The starting design is a 119-residue nanobody directed at acylphosphatase from Archaeoglobales. All structures are computer models, and all effects on binding are predicted from them rather than measured.

Target sequence: MRVEVYVEGVVQGVGFRYFTQRIAKEIGIKGFVKNLADGRVYIVADGDEEQLDKFLSYIKKGSRSSIVRRVEVREIEESEKFENFNIRF

Starting design: QVQLVESGGGLVQAGGTLKLSCAASGSVFSRFLMAWYRQAPGKQRELVASIYLRSVINYADSVKGRFTISKDNAENTLYLRMNSLKPEDTAVYYCKAIRPTSRGDLAYWGQGTQVTVSS

Structure prediction before any mutation:
Amino acid sequence: MRVEVYVEGVVQGVGFRYFTQRIAKEIGIKGFVKNLADGRVYIVADGDEEQLDKFLSYIKKGSRSSIVRRVEVREIEESEKFENFNIRF
Amino acid sequence: QVQLVESGGGLVQAGGTLKLSCAASGSVFSRFLMAWYRQAPGKQRELVASIYLRSVINYADSVKGRFTISKDNAENTLYLRMNSLKPEDTAVYYCKAIRPTSRGDLAYWGQGTQVTVSS
Repeated sequence: MRVEVYVEGVVQGVGFRYFTQRIAKEIGIKGFVKNLADGRVYIVADGDEEQLDKFLSYIKKGSRSSIVRRVEVREIEESEKFENFNIRF
Repeated sequence: QVQLVESGGGLVQAGGTLKLSCAASGSVFSRFLMAWYRQAPGKQRELVASIYLRSVINYADSVKGRFTISKDNAENTLYLRMNSLKPEDTAVYYCKAIRPTSRGDLAYWGQGTQVTVSS
């Protein structure tokens, strides 16, 4: 299954995208993370239900330097194939 | 198709505790965004708490620290534990289930359970 995730809070300029990539690779999540112009972080994450639940639990907690206030999730169709988890700019 | 049945409402004194349940029937429950809404007399229905999978949980500011949402995927049941209840928590409480997809959401509502908090 694939989800898109919007992360609100103090999440840009604090190493959050690097944290996200590291966690995704450890769990086996494919996709990408990027900063949005409005200050949110956007994630596309591909994995099974158990992998995604574990991944999202780390995202909700955030990195040491981040503050995650809200996480919004929407299931999306698997049209693009991902072979790893990248930071996009 | 999903059917939702709330239970556990009732009359309780201020400061008391209630635990609401929402039994879901039908297809896979675990991938739904599950939520509790409430509607007080003369007011609009408002979000109380939501849970996606097990880890993505949101609360209305008015209930943070007092209410706890949880679910049991094996029993297809959503819960709301309500502590430190106040008269302003008096409302009909509704269970909602959504598949939050990019192609559009399919939403299901329960019939509601009354919670009345006396001072």

Numbering is sequential along each chain and follows no antibody scheme. The binder's CDR2 lies against a target helix, touching it from E49 to K60, and reaches strand residues V71 and V73. CDR3 forms backbone hydrogen bonds with target R74 and E75, and salt bridges with these and E77. From CDR1, R31 touches target M1 and E75. Each step edits the best design so far, called the template.

## Step 1: P100R

With P100R, the binder is predicted to grip the target better. Arginine keeps the backbone hydrogen bond from this CDR3 position to target E75 and adds packing against target R74, which may outweigh their like charges. Binder R31 also gains a salt bridge to target E49, although a few other contacts lapse. The edit is carried forward.

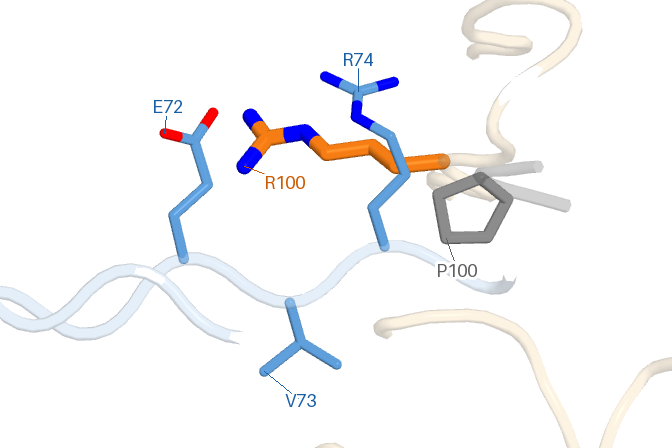
P100R beside target E72, V73 and R74, with the old side chain gray, the new one orange and target residues blue. These views use one predicted model apiece and draw its polar contacts as dashes; a bond that most other predictions lack is treated as absent in the text.

## Step 2: R99L/S102P

The R99L/S102P variant may well bind less tightly than the template, according to the model. Leucine gives up the salt bridge to target E75. Proline touches target E77 but loses serine's backbone bond to E75, plausibly because it has no amide hydrogen, and binder R100 and T101 lose their backbone bonds too. Either edit could be responsible, and neither is kept.

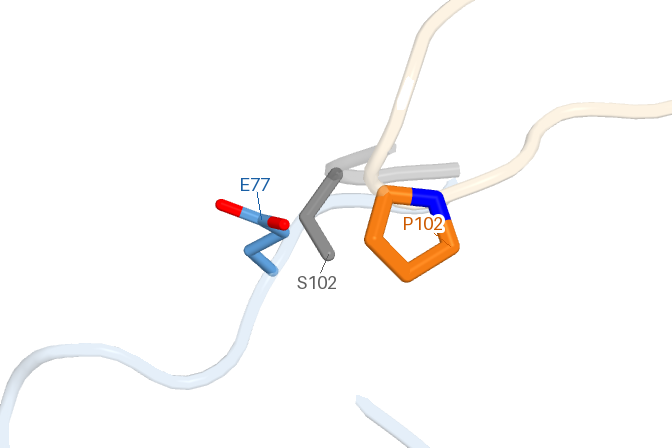
S102P beside target E77, with the old binder laid onto the new pose.

## Step 3: L53F

Once L53F is made, the predicted interaction stays about as strong as the template's. In CDR2, leucine rests on target L52 and D53, while phenylalanine also reaches M1, E49 and L56. Binder R54 loses its backbone bond to target D53, perhaps offsetting the wider packing. Leucine stays.

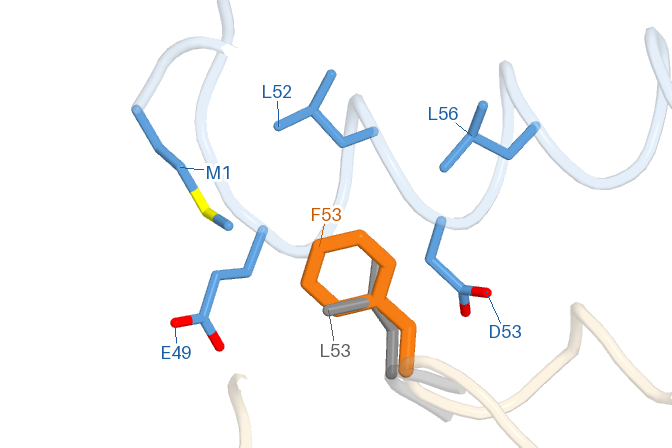
L53F among target M1, E49, L52, D53 and L56.

## Step 4: R54F

After R54F, the binder is expected to bind more tightly. Despite the acidic surroundings, arginine offers only a backbone hydrogen bond to target D53. Phenylalanine keeps that bond and lies against target E49, E50 and D53, probably covering the nonpolar parts of their side chains. The edit joins the template.

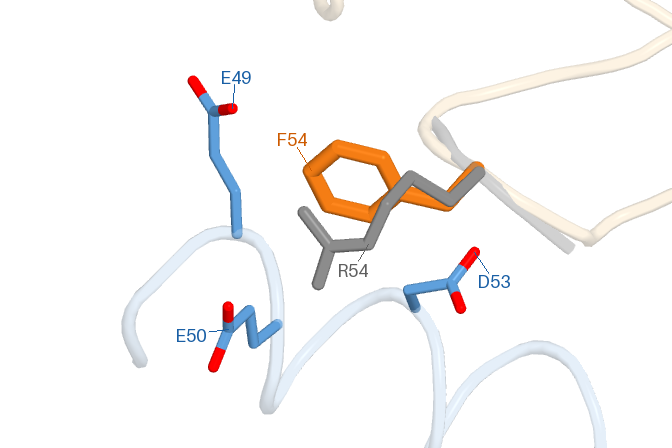
R54F beside target E49, E50 and D53.

## Step 5: V56F

The sequence containing V56F binds with roughly unchanged predicted tightness. Valine touches target D53 and L56, whereas phenylalanine spans L56, K60 and V71 and bonds to D53 through its backbone. The contacts do not explain why this broader reach brings no gain. The template is unchanged.

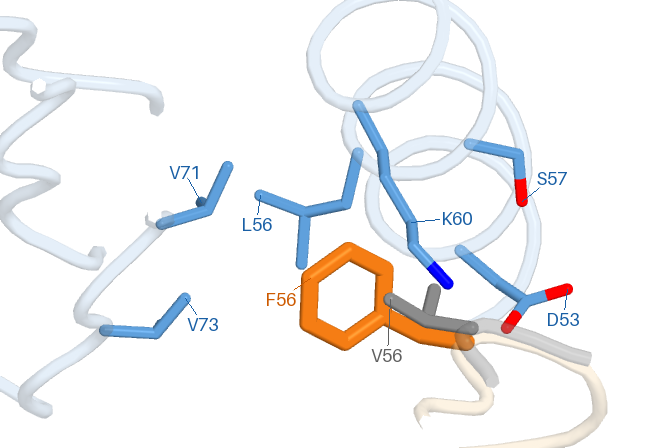
V56F among target D53, L56, S57, K60, V71 and V73.

## Step 6: F29N/V56F/R103S

With F29N/V56F/R103S, the modelled grip improves. Binder position 29 has no lasting target contact before or after, F56 sits as in step 5, and S103 gives up a salt bridge to target E77. Since V56F alone is neutral, the gain seems to need at least one of the other edits, for reasons the contacts do not reveal. All three are kept.

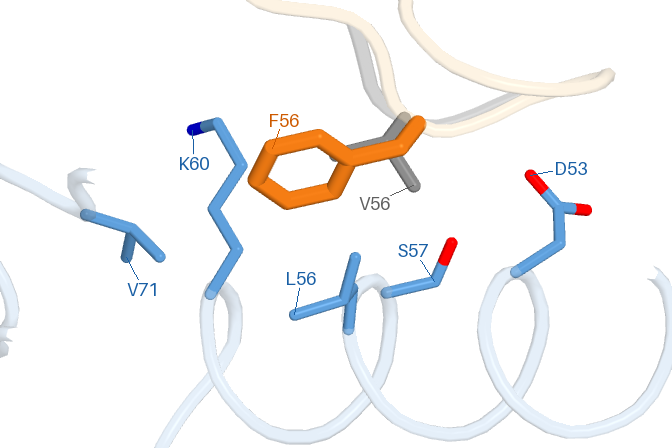
V56F among target D53, L56, S57, K60 and V71.

## Step 7: L33I/N58Q

The L33I/N58Q variant is predicted to bind more tightly than the template. Isoleucine grazes target V73, where leucine makes no stable contact. Glutamine keeps asparagine's packing on target K60 and, being longer, also touches target V71 and hydrogen-bonds to its backbone. That bond is a plausible contributor, but the edits are not separated here. Both are carried forward.

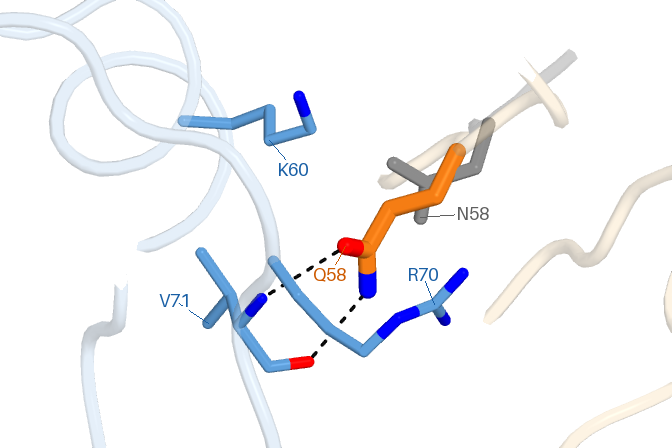
N58Q beside target K60, R70 and V71.

## Step 8: R31F

Once R31F is made, the computed interaction is severely undermined. Arginine lies against target M1 and forms salt bridges with both E49 and E75, while phenylalanine finds no steady partner. A positive charge between these two acids appears important, and R31 stays.

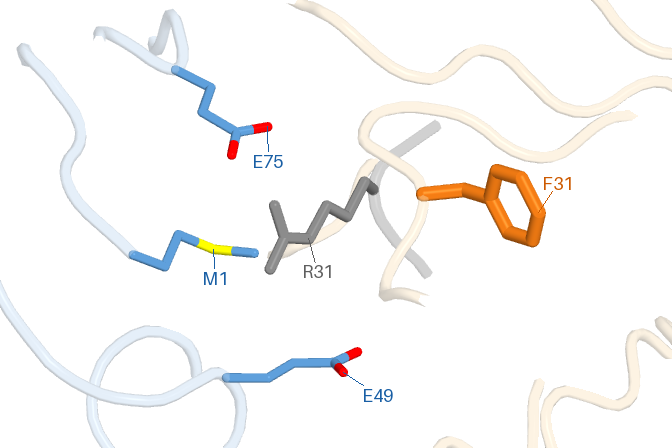
R31F beside target M1, E49 and E75.

## Step 9: F56R/T101V

After F56R/T101V, the binder is expected to bind far more loosely, and it cannot be placed reliably on the target. In the template, F56 covers target L56, K60 and V71, and T101 contacts target R74 and E75. Arginine may be ill suited to a nonpolar patch beside a lysine, though valine could share the blame. Neither is kept.

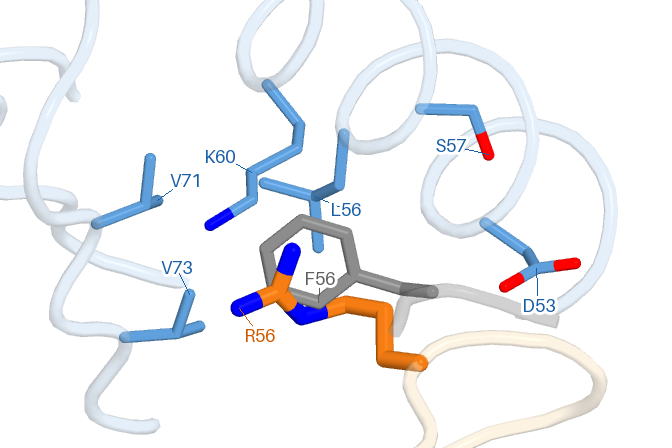
F56R among target D53, L56, S57, K60, V71 and V73.

## Step 10: Y52P/Q58N

The sequence containing Y52P/Q58N is predicted to bind much more loosely, and its pose is uncertain. Proline removes the ring that rests on target L56 and V73 and may distort CDR2, while asparagine is probably too short to reach target V71. Both edits are dropped.

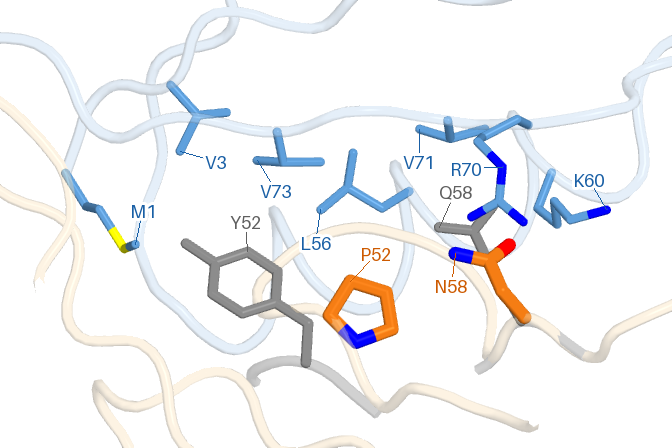
Y52P/Q58N laid onto the earlier pose, with target M1, V3, L56, K60, R70, V71 and V73.

## Step 11: D105W

With D105W, the modelled grip is far worse. Aspartate pairs with target R74, whereas tryptophan makes no persistent contact. Binder T101 also loses its backbone bond to that arginine, suggesting that the salt bridge helps hold it against CDR3. D105 stays.

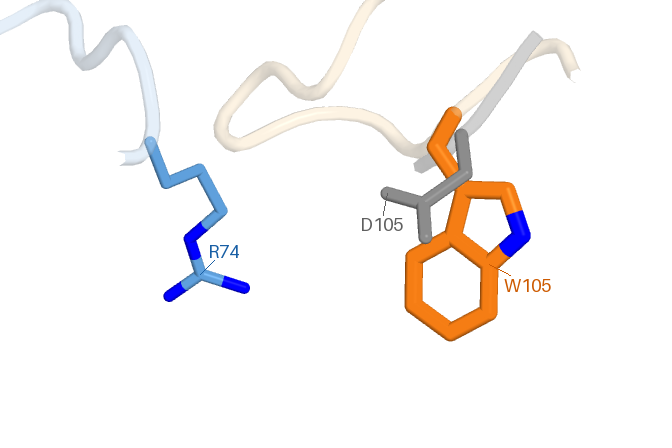
D105W beside target R74.

## Step 12: L53W/F56K

The L53W/F56K variant is predicted to bind far less tightly than the template, with no dependable pose. The original residues cover a surface that includes target M1, L52, L56 and V71. Tryptophan may be too bulky there, and lysine may be repelled by target K60, but their effects cannot be separated. Neither is adopted.

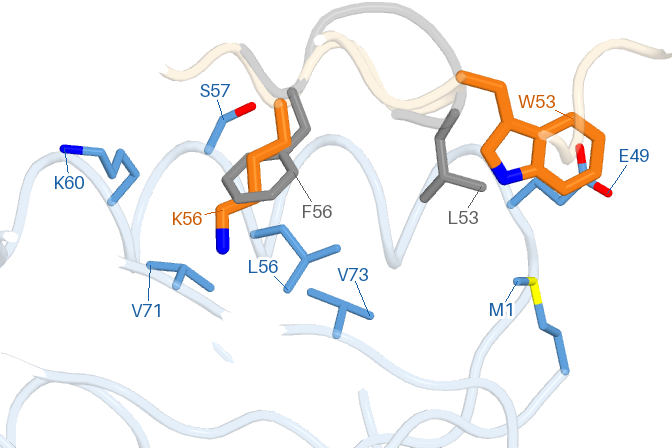
L53W/F56K laid onto the earlier pose, with target M1, E49, L56, S57, K60, V71 and V73.

## Step 13: F54L/S102T

Once F54L/S102T is made, the predicted interaction weakens. Leucine still touches target E50 and D53 but misses E49. Threonine reproduces serine's contacts with target E75 and I76. The lost ring is the more visible change, though neither edit is tested alone. The template stands.

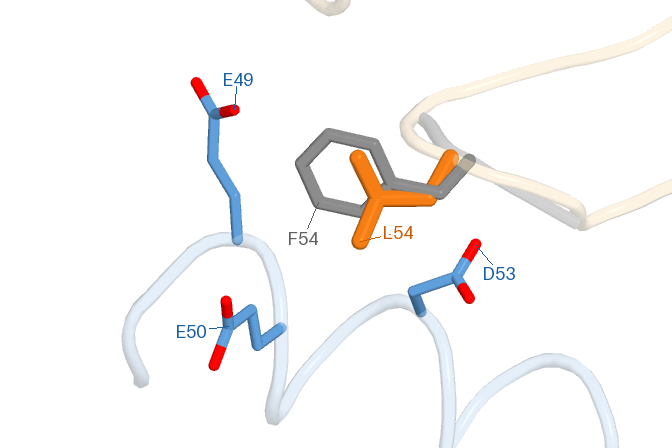
F54L beside target E49, E50 and D53.

## Step 14: F54R/Q58N

After F54R/Q58N, the binder is expected to bind much more loosely. Both edits restore starting residues. Arginine loses the ring's packing on target E49, E50 and D53, while asparagine hydrogen-bonds to target K60 but no longer reaches V71. The result agrees with steps 4 and 7, and both reversions are discarded.

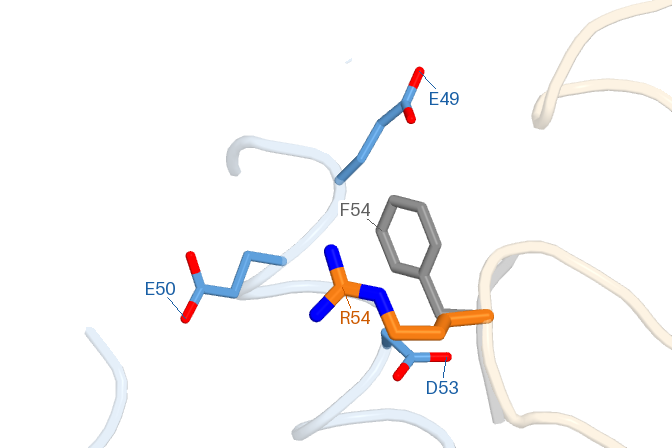
F54R beside target E49, E50 and D53.

## Step 15: L53K

The sequence containing L53K binds far more loosely in the model, which gives it no reliable placement. Leucine nestles among target M1, E49, L52 and D53. Burying a charge there probably costs more than the nearby acids repay. The edit is not kept.

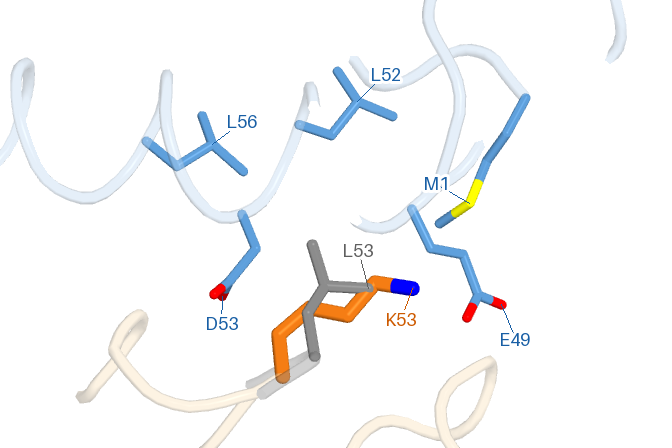
L53K among target M1, E49, L52, D53 and L56.

## Step 16: F54Y/D105H

With F54Y/D105H, the predicted grip is worse. Tyrosine keeps phenylalanine's contacts and adds a hydrogen bond to target E49. Histidine loses the salt bridge to target R74, and the backbone bond from binder T101 goes too. This echoes step 11, although a cost from tyrosine cannot be excluded. Both edits are dropped.

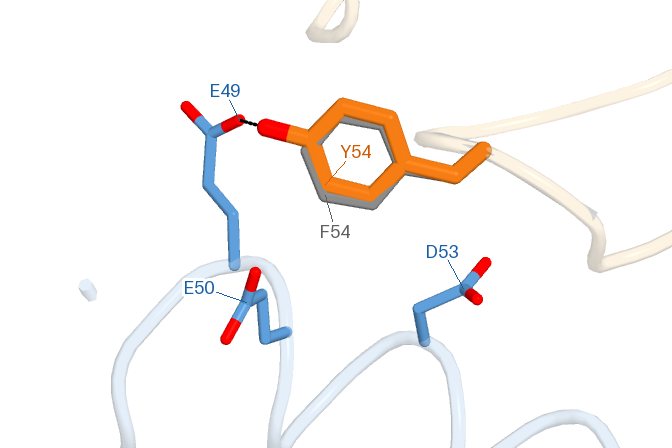
F54Y beside target E49, E50 and D53.

## Step 17: L53M

Taken alone, L53M is predicted to bind less tightly than the template. Both side chains touch target M1, E49, L52 and D53, so the contacts offer no explanation. The more flexible methionine may simply cost more to hold in place. Leucine is retained.

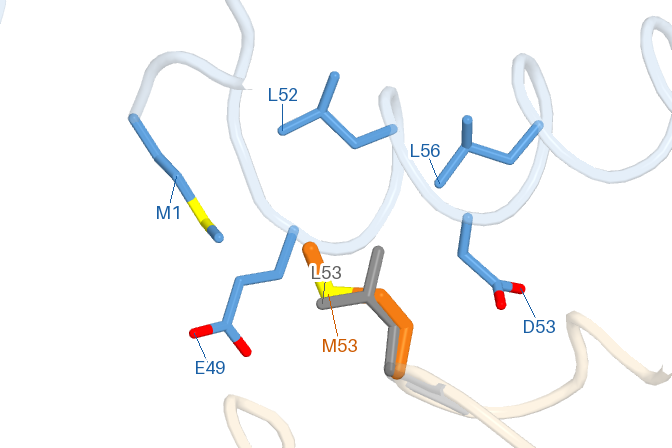
L53M among target M1, E49, L52, D53 and L56.

## The final design

The best design is the template from step 7, carrying F29N/L33I/R54F/V56F/N58Q/P100R/R103S. It is predicted to bind far better than the start, and its interface is modelled with confidence.

Final sequence: QVQLVESGGGLVQAGGTLKLSCAASGSVNSRFIMAWYRQAPGKQRELVASIYLFSFIQYADSVKGRFTISKDNAENTLYLRMNSLKPEDTAVYYCKAIRRTSSGDLAYWGQGTQVTVSS

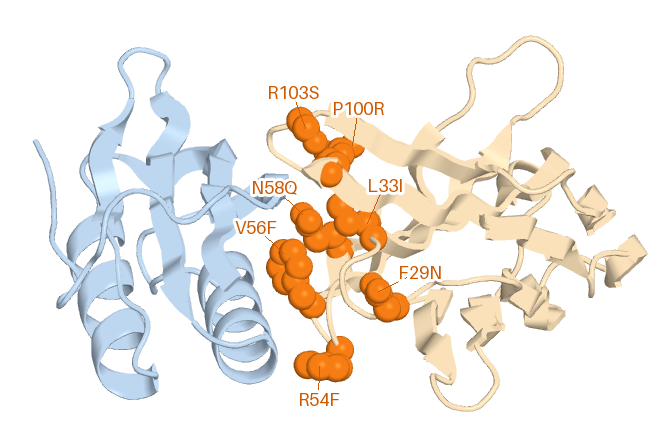
The final complex, with the target pale blue, the binder pale orange and side chains that differ from the start as orange spheres.

## What the target wants

Although the target helix is acidic, the predictions favor nonpolar packing from CDR2: leucine or phenylalanine at binder position 53, phenylalanine at 54, and valine or phenylalanine at 56. They also support keeping binder Y52 over target L56 and V73, and Q58 within reach of target V71, though these two are changed only alongside other edits.

Charge is favored where it forms particular salt bridges, most clearly from binder R31 to target E49 and E75, and from binder D105 to target R74. Binder R99 and the CDR3 backbone bonds at 100 to 102 also appear worth preserving, with arginine preferred to proline at 100, whereas R103 seems dispensable.

The predictions argue against replacing binder R31 or D105 with aromatics, and against lysine or methionine at 53. Less directly, from combined edits, they disfavor positive charge at 56 and proline at 52 or 102.